The target is a VapC family toxin from Ectothiorhodospiraceae, part of a type II toxin-antitoxin system. The site is a mostly helical surface mixing hydrophobic and acidic side chains, and the binder is a 117-residue nanobody.

Target sequence: MSSARRVYLDTGVLISAFRGEDELANRALEVLDDPDVCLVLSEYVRLEVLPKPIFHKNLSEERFLQEVIGVSECIESTREIRDQAFTLACTYYLNTIDALHVSAAIAAKVDEIITLENSTKPMCNVREIVVRSLRDAG

Starting nanobody: QVQLVESGGGLVQPGGSLRLSCAASRSRFFIYDVGWYRQAPGKERESVASHSFDGIINYADSVKGRFTISRDNAKNTVYLQMNSLKPEDTAVYYCTTSFPGRPELSWGQGTQVTVSS

Backbone model:
């Protein structure tokens, strides 16, 4: 087999895989299920998704997210990533968290970012890295 | 996509024990709900035990206290420890998986358990 494809997951993908019951949720689960995909996440993903289930004591959601993080390569926050996120936010009008995700994905040299966002959103216009929406598979 | 292979069945006397195993491949096993079904001759398949991806366990009333389901995500394996076996436990036992909350099940080929004197 060739090298594993490296994929950075937007947090919506993780949340939908756990909570959703529709076709998009199934597509998210299929990405997580594929052992030939190298999953890449970041400290920003952890900060975005874990506090809520921990605070509310949603142990099932917390365990699911911890398992996904545990099998993933997790990118640490660095000054370089934060500086590049600022530049990306200015160039593409990204909100704070999207800019950090894109910057982390670029730093990790992933093959693509997978998102559930509509392809018309600013994140999907970034040219520095491939961004693929699961909505477009339909 | 997921592939399931059961093992551990056989012939055992009443009161005996067996441990069934089911190995999964071609998947990241930890994301699945898993379970065991059985089908006795002339009867419909029935759920025996289930183990959700997040640790919730359920048993059929007829096996509570005698059977124990467990899973080892590192080995991609689910187990069914069957103690105090009775003739009515005689059936083909099937390992199953599904994405969480989804009705579609993937099935193994089954392993025969026979409990007789």
């Amino acid at each position: 087999m060739s090298s594993a494809r490296r994929v950075y997951l937007d947090t919506g993908v993780l949340i939908s895989a756990f909570r959703g019951e529709d076709e998009l949720a199934n597509r998210a689960l299929e990405v997580l299920d594929d052992p030939d995909v190298c999953l890449v996440l970041s400290e920003y993903v952890r900060l975005e998704v874990l506090p809520k289930p921990i605070f509310h004591k949603n142990l099932s959601e917390e365990r699911f997210l911890q398992e996904v993080i545990g099998v993933s390569e997790c990118i640490e926050s660095t000054r370089e990533i934060r500086d590049q996120a600022f530049t990306l936010a200015c160039t593409y009008y990204l909100n704070t968290i999207d800019a950090l995700h894109v910057s982390a994905a670029i730093a990790a040299k992933v093959d693509e970012i997978i998102t559930l966002e509509n392809s018309t959103k600013p994140m999907c216009n970034v040219r520095e890295i491939v961004v693929r929406s699961l909505r477009d598979a339909g | 996509q997921v592939q399931l292979v059961e093992s551990g069945g056989g012939l055992v006397q009443p009161g005996g024990s067996l441990r069934l195993s089911c190995a999964a491949s071609r998947s990241r096993f930890f994301i699945y709900d898993v379970g065991w079904y059985r089908q006795a001759p002339g009867k419909e398949r029935e759920s025996v035990a289930s183990h959700s991806f997040d640790g919730i366990i359920n048993y059929a009333d007829s096996v509570k206290g005698r059977f124990t389901i467990s899973r080892d995500n590192a080995k991609n394996t689910v187990y069914l420890q069957m103690n105090s076996l009775k003739p009515e436990d005689t059936a083909v036992y099937y390992c199953t998986t599904s994405f969480p909350g989804r009705p579609e099940l993937s099935w193994g080929q089954g392993t025969q358990v026979t409990v007789s004197s």

Numbering runs sequentially along each chain, not by an antibody scheme. All structures and outcomes here are computed predictions, not measurements.

Initially, the nanobody's CDR1 reaches target L32 through V37 and the helix carrying E67, V68 and V71. CDR2 meets target S60 and F64, and CDR3 lies near target L29. Each design is compared with the baseline, the best one so far.

## Neighbors in CDR3

Would I regret ordering F99L+P100D? Probably, as predicted binding gets worse. Binder F99 touches target L29, E30 and D33, while the smaller leucine keeps only L29. Binder R28 also loses its hold on D33. Position 100 makes no steady contact either way, and the mutations' effects can't be separated.

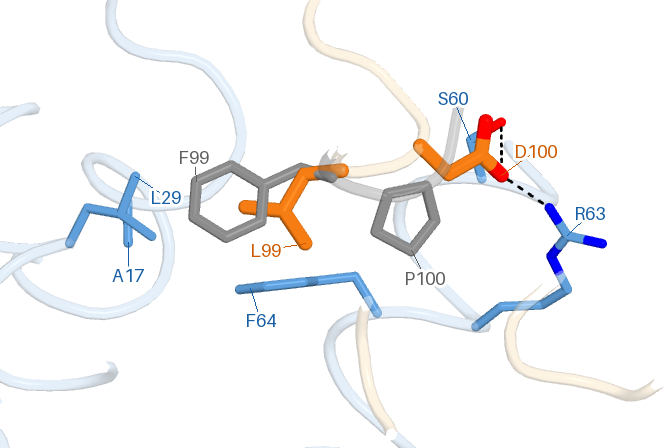
F99L+P100D near target L29 and F64, with the old binder overlaid on the new pose, old side chains gray, new ones orange and target residues blue. Throughout, dashed lines are the polar contacts of just the one model drawn; the text follows the consensus of the predictions, so the two can differ.

## Glutamine at 30

Could you tell me whether F30Q improves affinity? No, predicted affinity holds about steady. Glutamine keeps target V71 but gives up the ring's contacts with E67 and V68. Binder R26 gains a salt bridge to target D33 as R28 lets go of it, so gains may offset losses. The baseline stays.

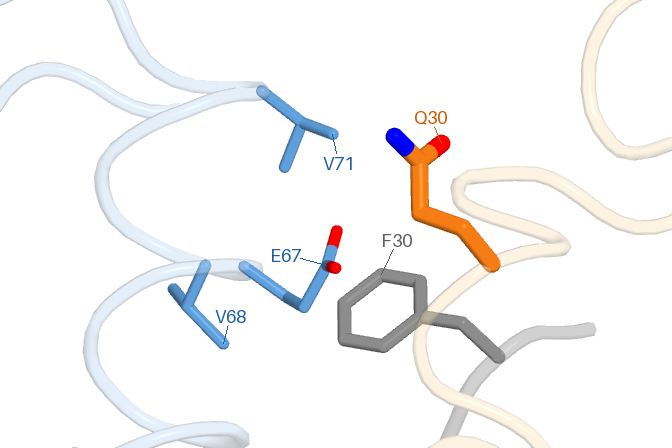
F30Q beside target E67, V68 and V71.

## Arginine and tyrosine

Does Y32R+F53Y improve complementarity? Yes, modelled binding improves. Binder R32 replaces a hydrogen bond to target D33 with a salt bridge, a natural match for that acid. Y53 leaves target F18, stays against F64, and adds R63 and a hydrogen bond to the S60 backbone. Either mutation could be responsible, and both enter the baseline.

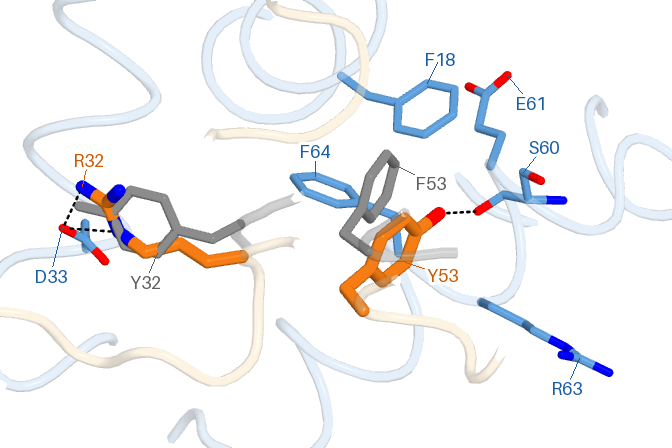
Y32R+F53Y with target D33, S60, R63 and F64.

## Moving an arginine

Would I be sorry to order R28Y+F29R+Y53W? Probably, since predicted binding is far worse. Binder R28 normally hydrogen-bonds to the backbone of target L32, D34 and V37. R29 takes over those bonds, Y28 only grazes D33, and the pose shifts. W53 keeps target R63 but loses S60 and F64. Recreating the bonds from next door apparently isn't enough in this combination.

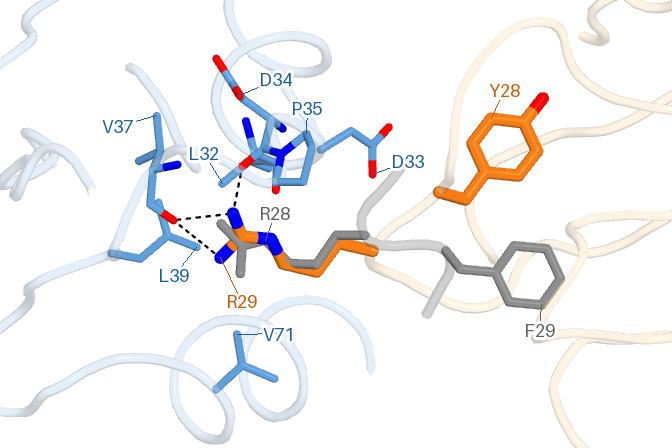
R28Y+F29R near target L32, D33, D34 and V37.

## Positions 30 and 53

Can you tell me if F30L+Y53F raises affinity? No, predicted affinity drops sharply. The mutations shrink the side chain facing target E67, V68 and V71 and remove the hydroxyl near S60. The complex can't be modelled with confidence, so there are no reliable new contacts to read.

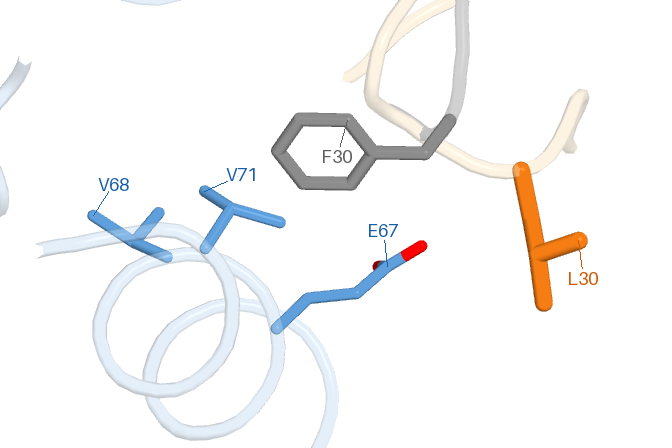
F30L with target E67, V68 and V71.

## The same pair with leucine at 27

Does S27L+F30L+Y53F make a better fit? No, computed binding is much worse. Binder L30 touches the same residues as F30, and F53 returns to target F18 and F64. But leucine can't make S27's hydrogen bond to target D33, and Y53's bond to S60 is gone too. Losing those polar links may contribute.

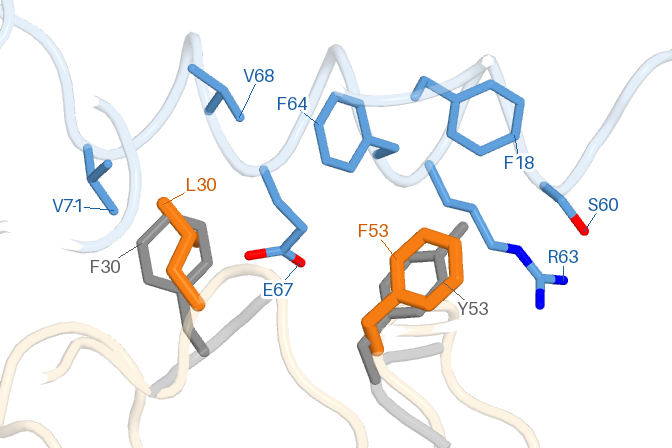
F30L+Y53F with target F18, F64, E67, V68 and V71.

## Leucine and lysine

Is I31L+F99K an order I'd regret? Likely so, with far weaker binding predicted. Binder K99 forms a salt bridge with target E30 but leaves L29 and D33. L31 keeps target L32 and F64 while losing D33, and the hydrogen bonds from binder R28 to D33 and Y53 to S60 disappear. The new bridge seemingly can't cover those losses.

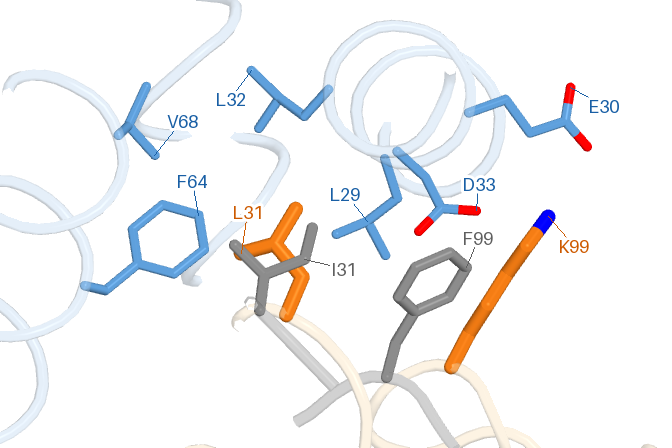
I31L+F99K among target L29, E30, L32, D33 and F64.

## A ring at 101

I'd like to know whether G101F helps affinity. No, predicted affinity falls steeply, and no reliable pose emerges. Binder G101 has no steady target contact, so contacts don't explain this. The loop may need glycine's flexibility, or lack room for a ring.

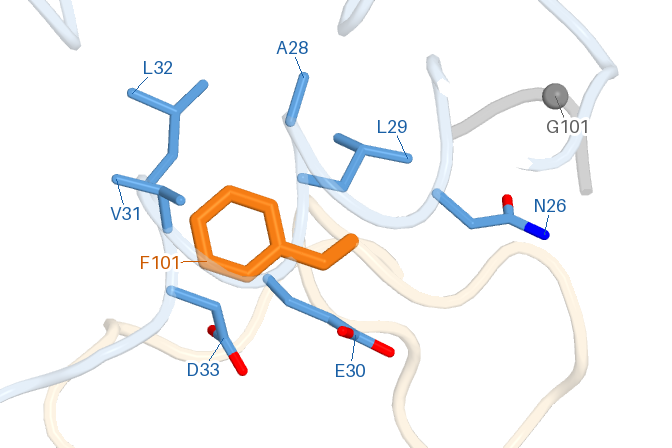
G101F overlaid on the earlier pose, near target N26, L29 and E30.

## Positions 30, 31 and 99

Does F30Q+I31L+F99D improve the match to the target? Yes, predicted binding improves. Binder Q30 keeps only target V71, while L31 moves from L32, D33 and F64 onto E67, V68 and V71, the patch F30 used to cover. Glutamine may make room for leucine there. D99 touches target L29 but sits near the like-charged D33, and Y53 loses its S60 bond while gaining E67. No mutation gets sole credit, and all three join the baseline.

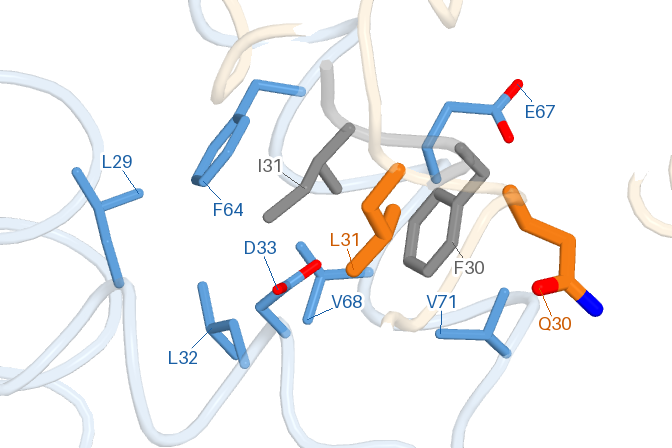
F30Q+I31L with target F64, E67, V68 and V71.

## Reversing a charge

Would I regret D99K? No, it improves predicted binding and is carried forward. Lysine leaves target L29 and rests against D33, probably relieving the repulsion between aspartates, though it forms no salt bridge. Binder R28 gains target V71, while S27 loses its bond to D33. K99 and L31 fared badly together alongside F30, so context appears to matter.

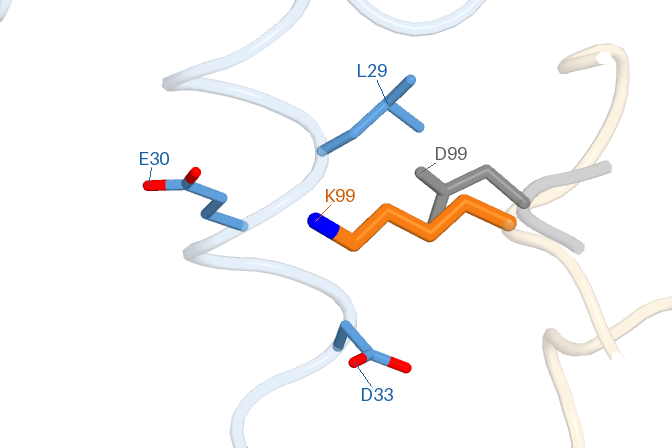
D99K near target L29, E30 and D33.

## Trimming CDR2 and CDR3

Could you say whether Y53F+I57T+P100G improves affinity? No, modelled affinity drops. Binder F53 keeps target F64 and E67 and adds R63, while position 57 has no steady contact before or after. P100 now sits against target L29 and F64, but glycine merely brushes F64. Losing proline's packing and stiffness is a plausible, unisolated cause.

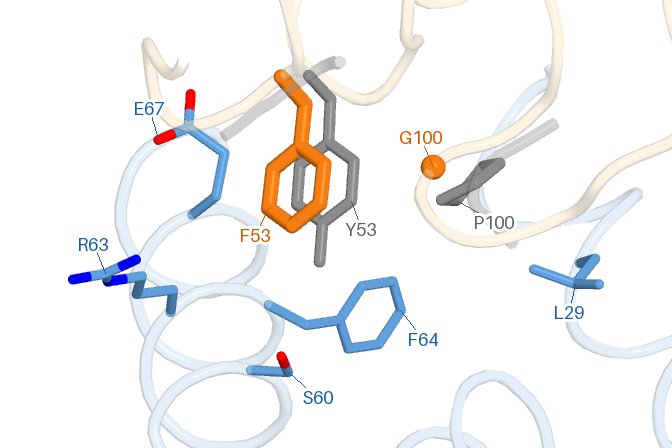
Y53F+P100G with target L29, R63, F64 and E67.

## Proline at 27

Does S27P improve complementarity? No, predicted binding is far worse, with no dependable pose. Binder S27 only skims target D33 and P35 in this baseline, so lost contact explains little. Proline may distort the backbone leading into R28.

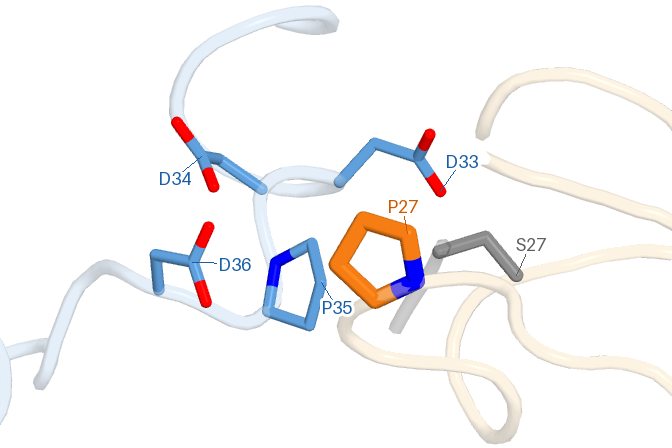
S27P overlaid on the earlier pose, beside target D33, D34 and P35.

## Tryptophan at 99

Would K99W be a regrettable order? Probably, as computed binding gets much worse. Tryptophan extends lysine's contact with target D33 to L29, L32 and F64, and binder S27 and Y53 regain hydrogen bonds. However, binder R28 and L31 lose target V71, and P100 loses L29. The bulky ring may displace its neighbors, and it removes a positive charge near D33.

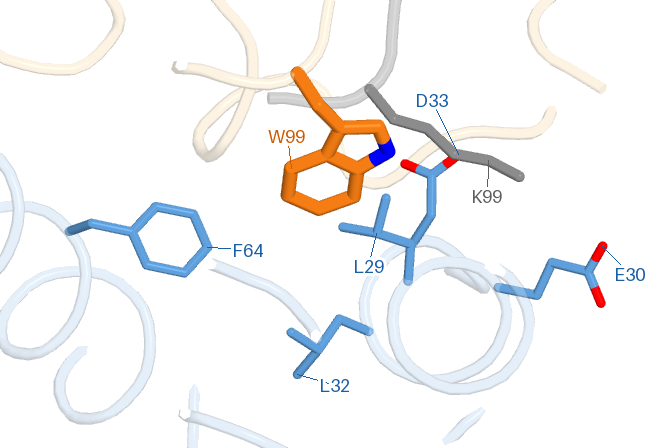
K99W among target L29, L32, D33 and F64.

## Phenylalanine at 31

Can you tell me whether L31F strengthens binding? No, predicted affinity drops sharply. Binder L31 nestles against target E67, V68 and V71, whereas the phenylalanine version can't be placed confidently. The ring may be too large or rigid for that spot.

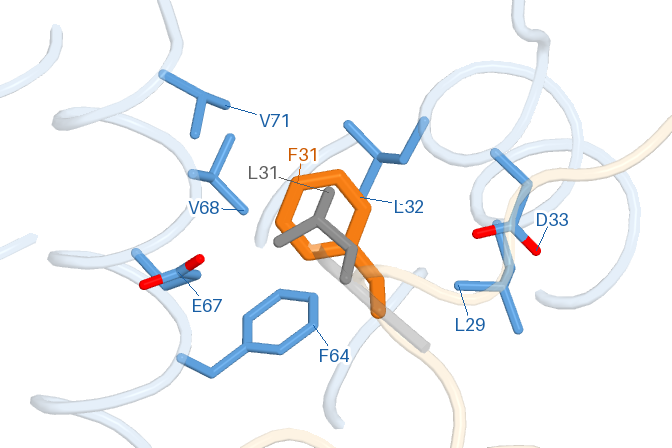
L31F near target F64, E67, V68 and V71.

## Asparagine at 28

Does R28N fit the interface better? No, modelled binding worsens greatly. Binder N28 keeps the hydrogen bonds to target L32 and D33, but loses those to the D34 and V37 backbone, along with packing against L39 and V71. Asparagine is probably too short to replace arginine's long, charged side chain.

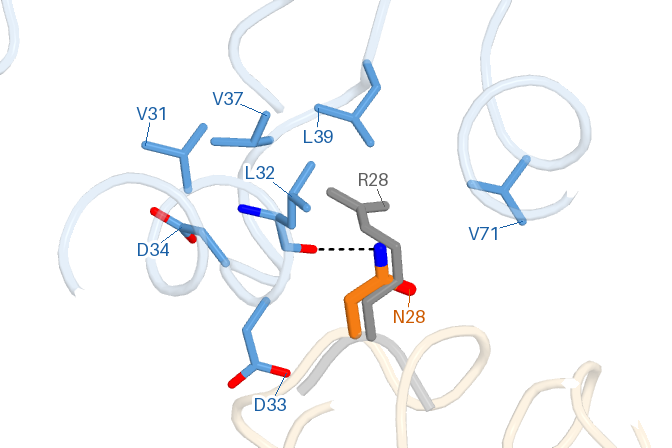
R28N with target L32, D33, D34, V37 and L39.

## Glycine at 53

Would I regret ordering Y53G? Probably, since predicted binding is far weaker. Binder Y53 lies against target F64 and E67, while glycine hardly reaches E67. Binder L31 picks up target L32, which apparently doesn't make up for the missing ring.

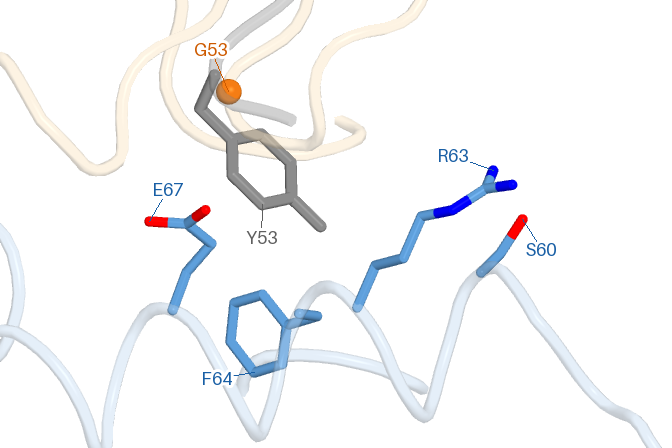
Y53G near target R63, F64 and E67.

## What this target wants

The best design is the baseline reached with D99K. Relative to the start it carries F30Q+I31L+Y32R+F53Y+F99K, and it has far better predicted binding and a confidently modelled interface.

Final nanobody: QVQLVESGGGLVQPGGSLRLSCAASRSRFQLRDVGWYRQAPGKERESVASHSYDGIINYADSVKGRFTISRDNAKNTVYLQMNSLKPEDTAVYYCTTSKPGRPELSWGQGTQVTVSS

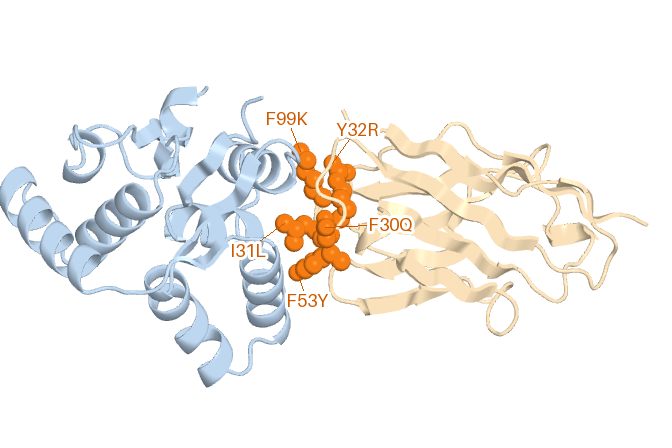
The final complex, target pale blue and binder pale orange, with side chains that differ from the start as orange spheres.

The predictions favor arginine at binder position 28, reaching the backbone of target L32, D34 and V37, and positive side chains at 32 and 99 around target D33. They favor leucine at 31, paired with glutamine at 30, against target E67, V68 and V71, and tyrosine at 53 against F64 and E67. The best model also keeps binder D54 salt-bridged to target R63, P100 against L29 and F64, and R102 bonded to the G20 backbone, though none was tested alone.

The predictions argue against shortening R28, stripping the ring from 53, putting proline at 27, or placing an acid at 99. They also disfavor phenylalanine at 31 or 101 and tryptophan at 99, where extra contact seems to cost the neighbors their fit.